Student: The target is a bacterial acetyltransferase, with this sequence: MQLKNPVMKKTEKQKMLAGELYLADDPELVEDSKRASRLLGTYNSTTIEQQEQRQEILRELFGKIGKKATIVPPFHCDYGDNIYAGNKLYINYGCVILDCNIVHIGDNVLCGPCVQIYTAYHPTEPEIRLTGQELASPIKIGDNVWIGGNVVICPGVTIGNNTTIGAGSVVTKDIPENAIAAGNPCRIIRHLS

The starting design is a 63-residue minibinder: MRKFEARFFENNKGNYVIQLFVTDEDEGLTLLYFVEFPKEELKENLKEFKEVYEEYKKEDEER

Computed backbone of the complex, before any changes:
Amino acid sequence: MQLKNPVMKKTEKQKMLAGELYLADDPELVEDSKRASRLLGTYNSTTIEQQEQRQEILRELFGKIGKKATIVPPFHCDYGDNIYAGNKLYINYGCVILDCNIVHIGDNVLCGPCVQIYTAYHPTEPEIRLTGQELASPIKIGDNVWIGGNVVICPGVTIGNNTTIGAGSVVTKDIPENAIAAGNPCRIIRHLS
Amino acid sequence: MRKFEARFFENNKGNYVIQLFVTDEDEGLTLLYFVEFPKEELKENLKEFKEVYEEYKKEDEER
């Protein structure tokens, strides 16, 4: 589906993925959200002994998830279908992914506890925000990235391969590969050699 | 200048997925094109994607 074709009439889901103003209370999006909510309710009720059930739910929930994933409950996302992750993903407890647009996650990514990945945002113009409309931009996380606990990743951000993001950071702009970055707003501290 | 990235892969449901992203220096990452389709529909979906990709590249060159 060509998302930037101005002559194509779009559903609200297509507008959401295109990064255009959309209404989340649209019936299709509500049903997608309910699907995710049901799967997450079951997932977050599992115990450490129920590893096979956890893996099956993740494969059903995510748009793609590779082998050897570990996601420590509780975990929350809006849809699940828009999250595309590689192999050996590790997500510690309390993480949230607002996947109103594509969230790409590479191989060997480590997320500390309470990491927040936000593709969604509201318009800053109050008159537009009062319409109930929202926006969403994709997020890309490369391979071998370590995201410290309590990090917030903002809409439209790319984090390059092998990069470390220090705990508590707010990532508002792209961070290149092979970097160590931290802070609010997040800044490069040094480059790996 | 804008950077394009196309991704092609099989998802956990056994379907193929094509995604096209562009990175703008000021606006960040944007999704331009997204399809998920059964494997038997590969030929027509690749043909459509190639046409769409060439249109985006041409539009970008005119900037």

All structures and binding effects here are predictions from computer-generated interfaces, not measurements.

Would the E5Y, R7H mutant be a stronger or a weaker candidate for binding the target?

Tutor: Neither; it is predicted to be equivalent. The binder's Glu5 forms a salt bridge with the target's Lys140, and Arg7 hydrogen-bonds to the target's His104. In the mutant, both new rings lie against that lysine, and His7 also meets the histidine. Ring packing may make up for the lost polar bonds. The starting design remains the parent, the best design so far.

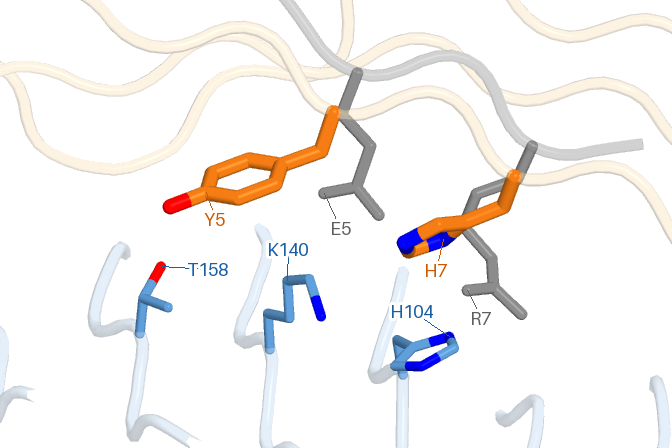
R7H and E5Y near target His104, Lys140 and Thr158, with old side chains gray, new ones orange and target residues blue. Dashes in these pictures mark polar contacts in a single prediction; the description keeps to bonds found in a majority of the models.

Student: Does the N12F, L29M mutant bind more tightly than the parent?

Tutor: No; predicted binding is far weaker. In the parent, loop residue Asn12 hydrogen-bonds to the backbone of target Ile65, while Leu29, on the third strand, nestles against target Pro138, Ile139, Lys140 and Gly156. Phenylalanine cannot make a side-chain hydrogen bond, and methionine is more flexible than leucine, but the mutant cannot be placed reliably, so the cause is uncertain.

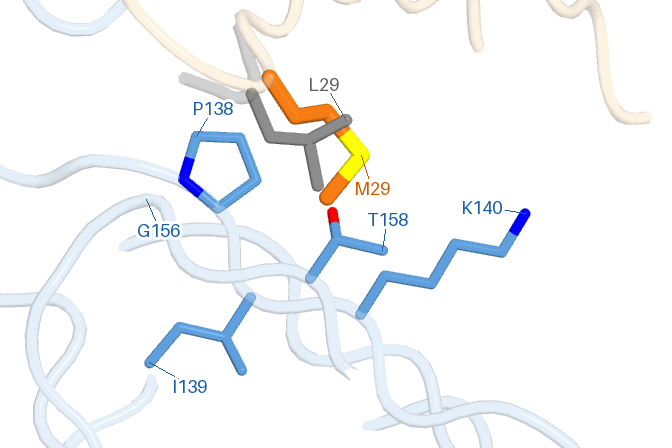
L29M beside target Pro138, Ile139, Lys140 and Gly156.

Student: Is binding lower or higher after F9L and Y33W?

Tutor: Neither; it is computed to be essentially the same. The binder's smaller Leu9 keeps target Tyr84 but lets go of Lys64, and its Trp33 only grazes target Leu3, where Tyr33 rested on Met1 and Gln2. Backbone bonds to the target's N-terminus disappear, perhaps offset by new bonds from binder Asn12 to target Phe62 and Gly63. The parent stays.

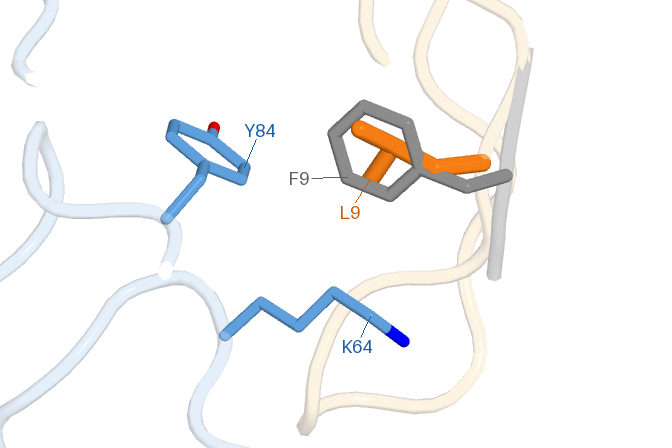
F9L with target Lys64 and Tyr84.

Student: True or false: the L31I, Y33F mutant would outperform the parent.

Tutor: False, it is expected to underperform by a wide margin. Binder Leu31 fits among target Leu3, Leu17 and Ile102, whereas isoleucine, which branches closer to the backbone, only brushes them. Binder Phe33, lacking the hydroxyl, shifts to target Lys4, and the third strand loses its backbone bonds to target Met1 and Leu3. Shape seems to matter here, though either edit could be responsible.

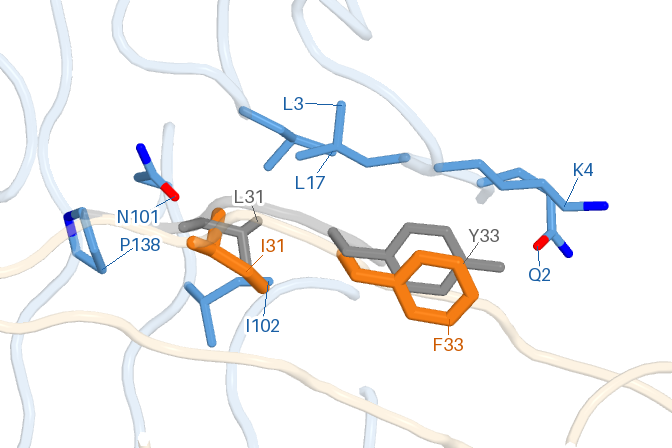
L31I and Y33F among target Gln2, Leu3, Lys4, Leu17 and Ile102.

Student: Can you tell me whether K13S with Y33S damages the interface?

Tutor: Yes, predicted binding suffers badly. The binder's Lys13 hardly reaches the target, and Ser13 makes no lasting contact. At binder position 33, serine only skims target Met1 and Leu3. Losing the broad ring that lay against the target's first residues is the likelier cause.

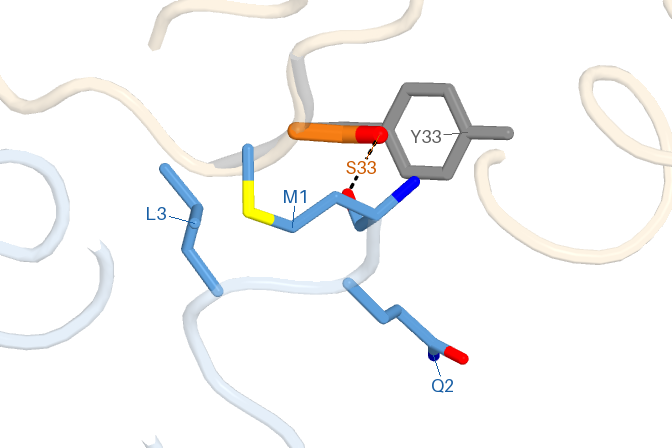
Y33S beside target Met1, Gln2 and Leu3.

Student: Would the K39E, Y56F mutant be a stronger or a weaker candidate?

Tutor: Neither; it seems equivalent in the predictions. Binder position 39 has no stable target contact with either charge. On the binder's helix, Phe56 gives up the tyrosine's contacts with target Gln2 and Lys4, including a hydrogen bond to the latter's backbone. Those contacts appear dispensable here, but the edits are not kept.

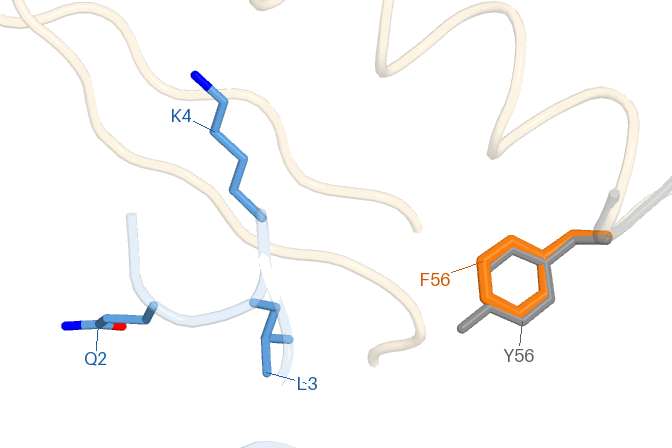
Y56F with target Gln2, Leu3 and Lys4.

Student: Does the Y33L, V52T mutant bind more tightly than the parent?

Tutor: No; modelled binding is weaker. Binder Leu33 keeps target Gln2 but loses Met1. The binder's Thr52 adds a hydrogen bond to that glutamine, while its Tyr56 loses both the glutamine and the bond to target Lys4. One new polar bond apparently does not repay those losses.

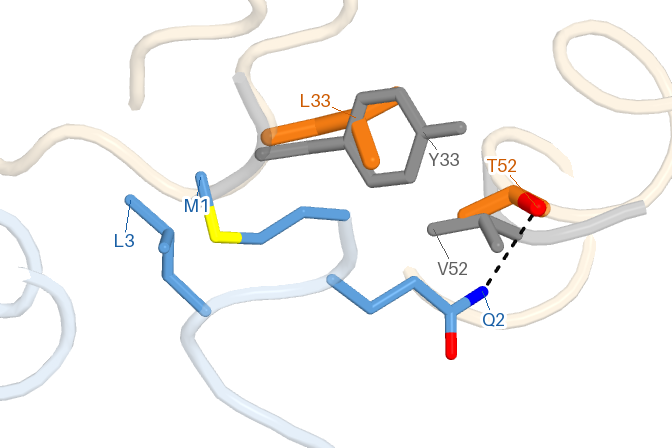
Y33L and V52T near target Met1, Gln2 and Leu3.

Student: Is binding lower or higher after L29R and Y33T?

Tutor: Far lower, by prediction. No trustworthy bound arrangement emerges, so only the parent's contacts offer clues. Arginine would bring a long, charged chain to the largely nonpolar spot by target Pro138 and Ile139, and threonine would remove the ring that covers target Met1 and Gln2. Either could be costly.

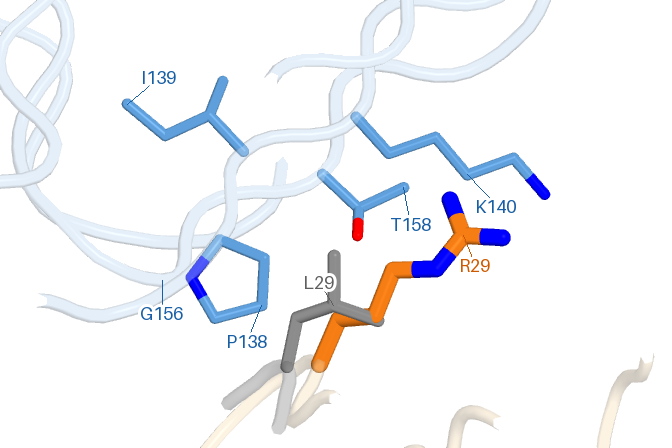
L29R, overlaid on the parent's pose, near target Pro138, Ile139, Lys140 and Gly156.

Student: True or false: the Q19L, T30M mutant would outperform the parent.

Tutor: True, it is predicted to, and it becomes the new parent. Binder Leu19, on the second strand, lightly touches target Ile102 and His104, where glutamine grazed Tyr84 and Ile102. Binder Met30, like the threonine before it, just reaches target Pro138. Binder Phe21 gains target Lys140, but some contacts with the target's N-terminus go. A more hydrophobic face may help, though the contacts do not clearly explain the gain.

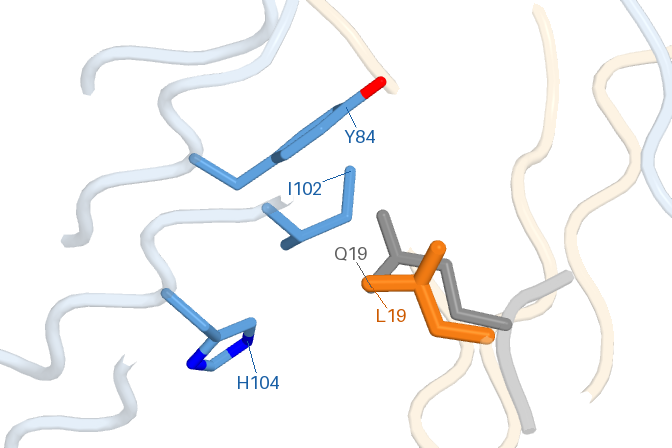
Q19L with target Tyr84, Ile102 and His104.

Student: Can you tell me whether E10R with L19G damages the interface?

Tutor: Yes, binding is expected to suffer greatly. Binder position 10 only brushes target Lys64 with either side chain. Gly19 loses the leucine's light contacts, and binder Asn12 loses its bond to target Ile65. Glycine probably leaves a gap and loosens the strand, though its effect is not isolated.

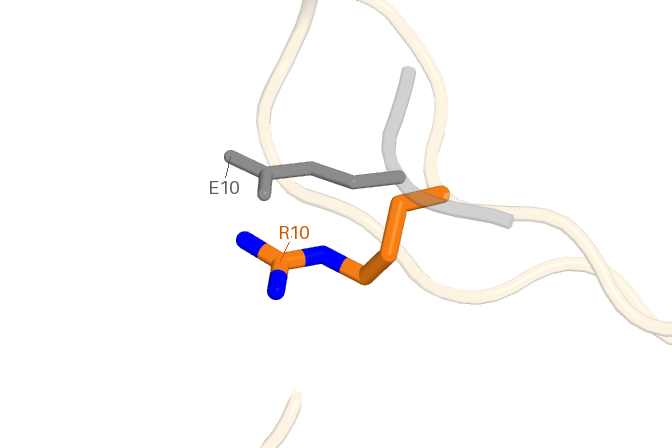
E10R, with no target residue near enough to be drawn.

Student: Would the F9I, F34K mutant be a stronger or a weaker candidate?

Tutor: Stronger, the predictions suggest, and both edits join Q19L and T30M in the parent. Binder Ile9, a residue well suited to strands, keeps the contacts with target Lys64 and Tyr84. Binder Lys34 trades the ring's packing against target Met1 and Leu17 for a backbone bond to Met1. The binder also gains a backbone hydrogen bond between its Glu10 and target Lys64, and its Leu19 and Val52 settle against target Ile102 and Gln2, respectively. The whole sheet may sit better, but neither edit can take the credit alone.

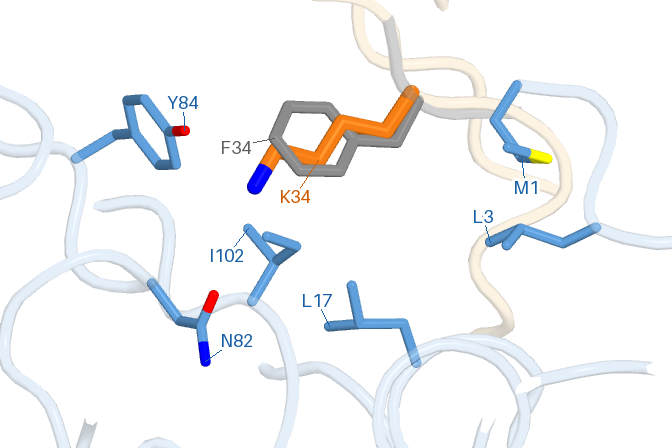
F34K amid target Met1, Leu3, Leu17, Asn82, Tyr84 and Ile102.

Student: Does the Y33L, V52L mutant bind more tightly than this parent?

Tutor: No; computed binding is weaker. Both new leucines turn to target Leu3, abandoning the contacts their predecessors made with target Met1 and Gln2. Binder Val35 picks up target Met1 and Leu3, yet the extra hydrophobic contact does not seem to replace the original fit.

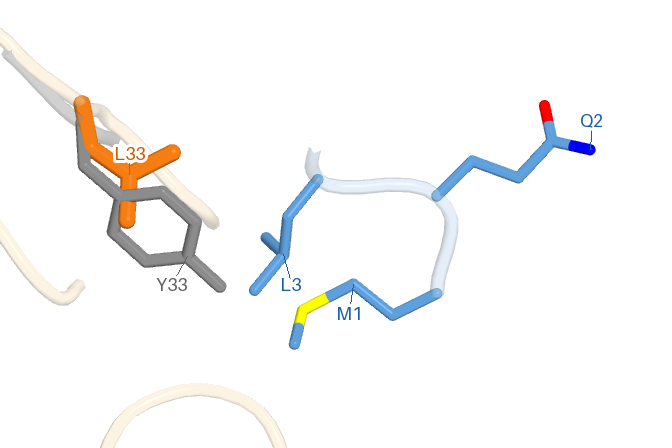
Y33L beside target Met1, Gln2 and Leu3.

Student: Is binding lower or higher after L31F and V52S?

Tutor: Much lower, as modelled. Binder Phe31 keeps target Leu17 and Ile102 but swaps Leu3 for Pro138, and nearby binder Leu29 loses its backbone bond to target Gly156. Binder Ser52 no longer rests on target Gln2. The bulky ring may displace the third strand, while serine may weaken support from the helix.

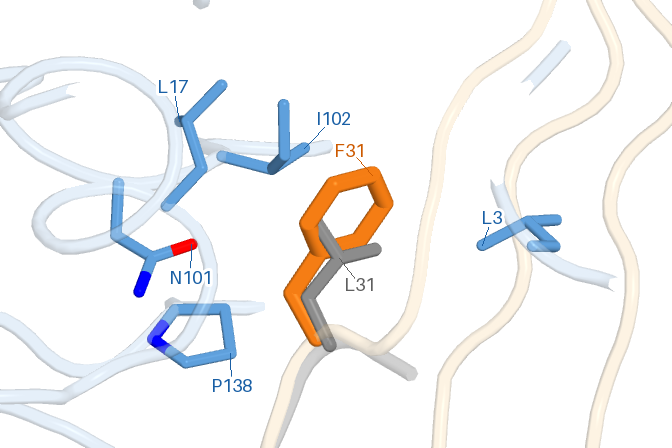
L31F among target Leu3, Leu17, Asn101, Ile102 and Pro138.

Student: True or false: the F21N, V52Q mutant would outperform the parent.

Tutor: False, it is predicted to fall far short. Binder Phe21 covers target Ile102 and Pro138, whereas the small, polar asparagine scarcely reaches the proline. Binder Gln52 leaves target Gln2 and only grazes Lys4. Uncovering a hydrophobic patch is a plausible cost, though both edits may contribute.

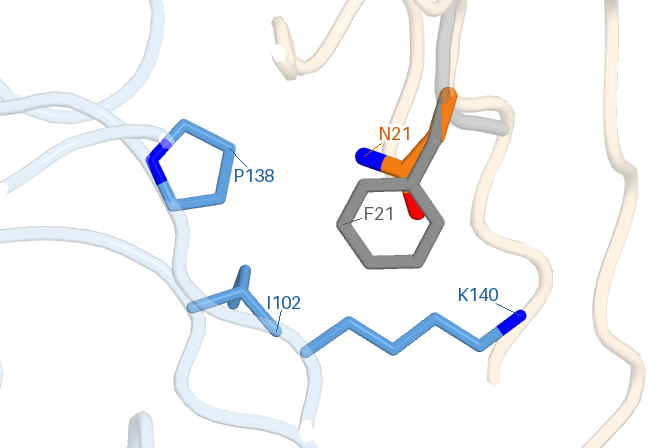
F21N with target Ile102, Pro138 and Lys140.

Student: Can you tell me whether V17A with L19R damages the interface?

Tutor: Yes, predicted binding suffers severely. In the parent, Val17 and Leu19 both lean on target Tyr84, and Leu19 also meets target Ile102. Alanine would shrink that nonpolar surface and arginine would put a charge in it. This is only inference, since the mutant has no dependable docked position.

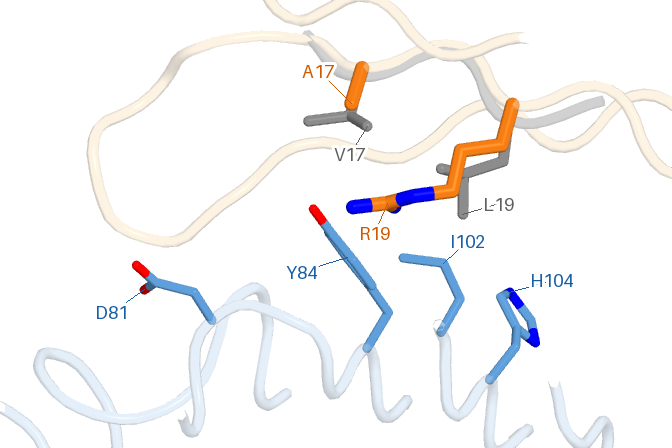
L19R and V17A, overlaid on the parent's pose, near target Asp81, Tyr84, Ile102 and His104.

Student: Would the V17L, Y33L mutant be a stronger or a weaker candidate?

Tutor: Far weaker, it seems from the predictions. The binder's Leu17 still meets target Tyr84, but its Leu33 has no lasting contact and its Val52 loses target Gln2. Each mutant carrying Y33L has fared worse, which points to the missing ring, although that edit always comes with another.

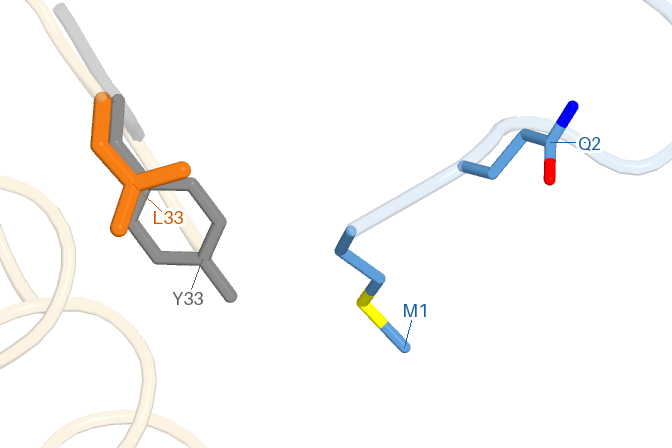
Y33L near target Met1 and Gln2.

Student: Does the L29F, K34E mutant bind more tightly than the parent?

Tutor: No; binding is expected to be far weaker. Binder Phe29 touches the same target residues as leucine but loses the backbone bond to target Gly156, perhaps because the larger ring holds the strand away. Binder Glu34 keeps the backbone bond to target Met1, so any cost of reversing that charge is not visible in the contacts.

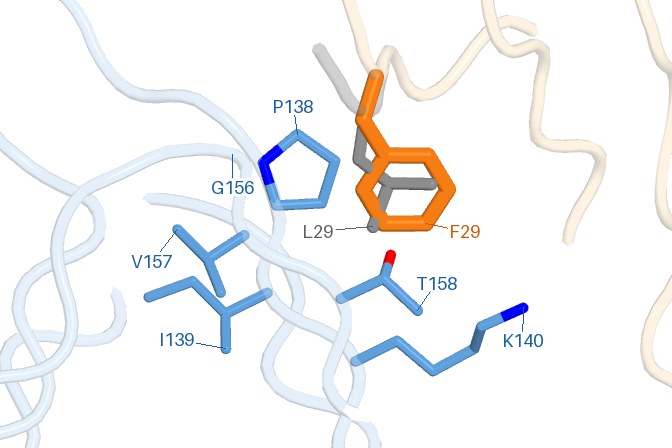
L29F beside target Pro138, Ile139, Lys140 and Gly156.

Student: Is binding lower or higher after R7Y and N11Q?

Tutor: Neither; it is predicted to be about the same. Binder Tyr7 stays against target His104 and hydrogen-bonds to target Lys140, where arginine had put two positive charges close together. Binder Gln11 bonds to the backbone of target Gly63, which asparagine only brushed, while binder Asn12 loses target Lys64. Attractive-looking bonds bring no clear gain, possibly because water competes for them, and the parent stays.

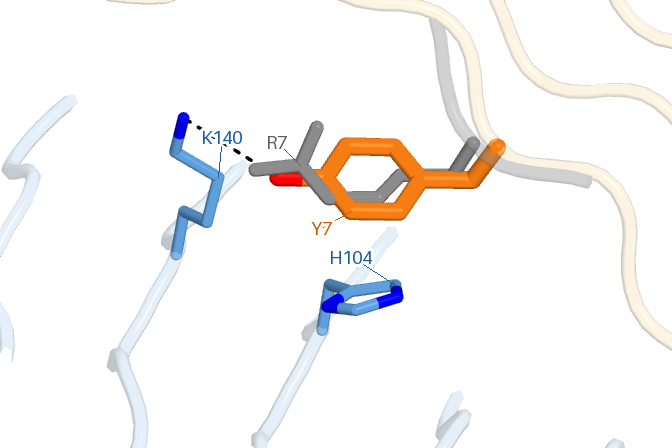
R7Y with target His104 and Lys140.

Student: Which design comes out best overall?

Tutor: The one carrying F9I, Q19L, T30M and F34K. It is predicted to bind far better than the start, with a confidently modelled interface: MRKFEARFIENNKGNYVILLFVTDEDEGLMLLYKVEFPKEELKENLKEFKEVYEEYKKEDEER

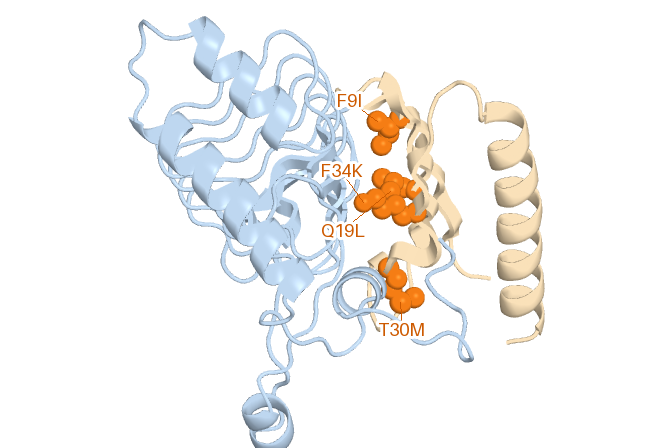
The whole complex, with the target pale blue, the binder pale orange and side chains that differ from the start as orange spheres.

Student: What does this target want from a binder?

Tutor: The predictions favor a sheet with a closely fitting hydrophobic face. The binder's Ile9, Val17 and Leu19 gather around target Tyr84, and its Leu19, Phe21 and Leu31 cover target Ile102. Leucine is favored at binder position 29, against target Pro138 to Lys140, and at position 31, against target Leu3 and Leu17.

They also favor backbone bonds from binder positions 29, 32 and 34 to target Gly156, Leu3 and Met1, respectively, with no ring needed at 34. The binder's Tyr33 and Val52 suit the target's N-terminus, and its Asn12 supplies a hydrogen bond to target Ile65. Tryptophan at binder position 33 is tolerated in one pairing, and positions 5, 7, 11, 39 and 56 appear permissive.

The predictions argue against glycine or arginine at binder position 19, a small polar residue at 21, reshaping the leucines at 29 and 31, and nonaromatic residues at 33. Since the edits all come in pairs, these preferences for single positions remain inferences.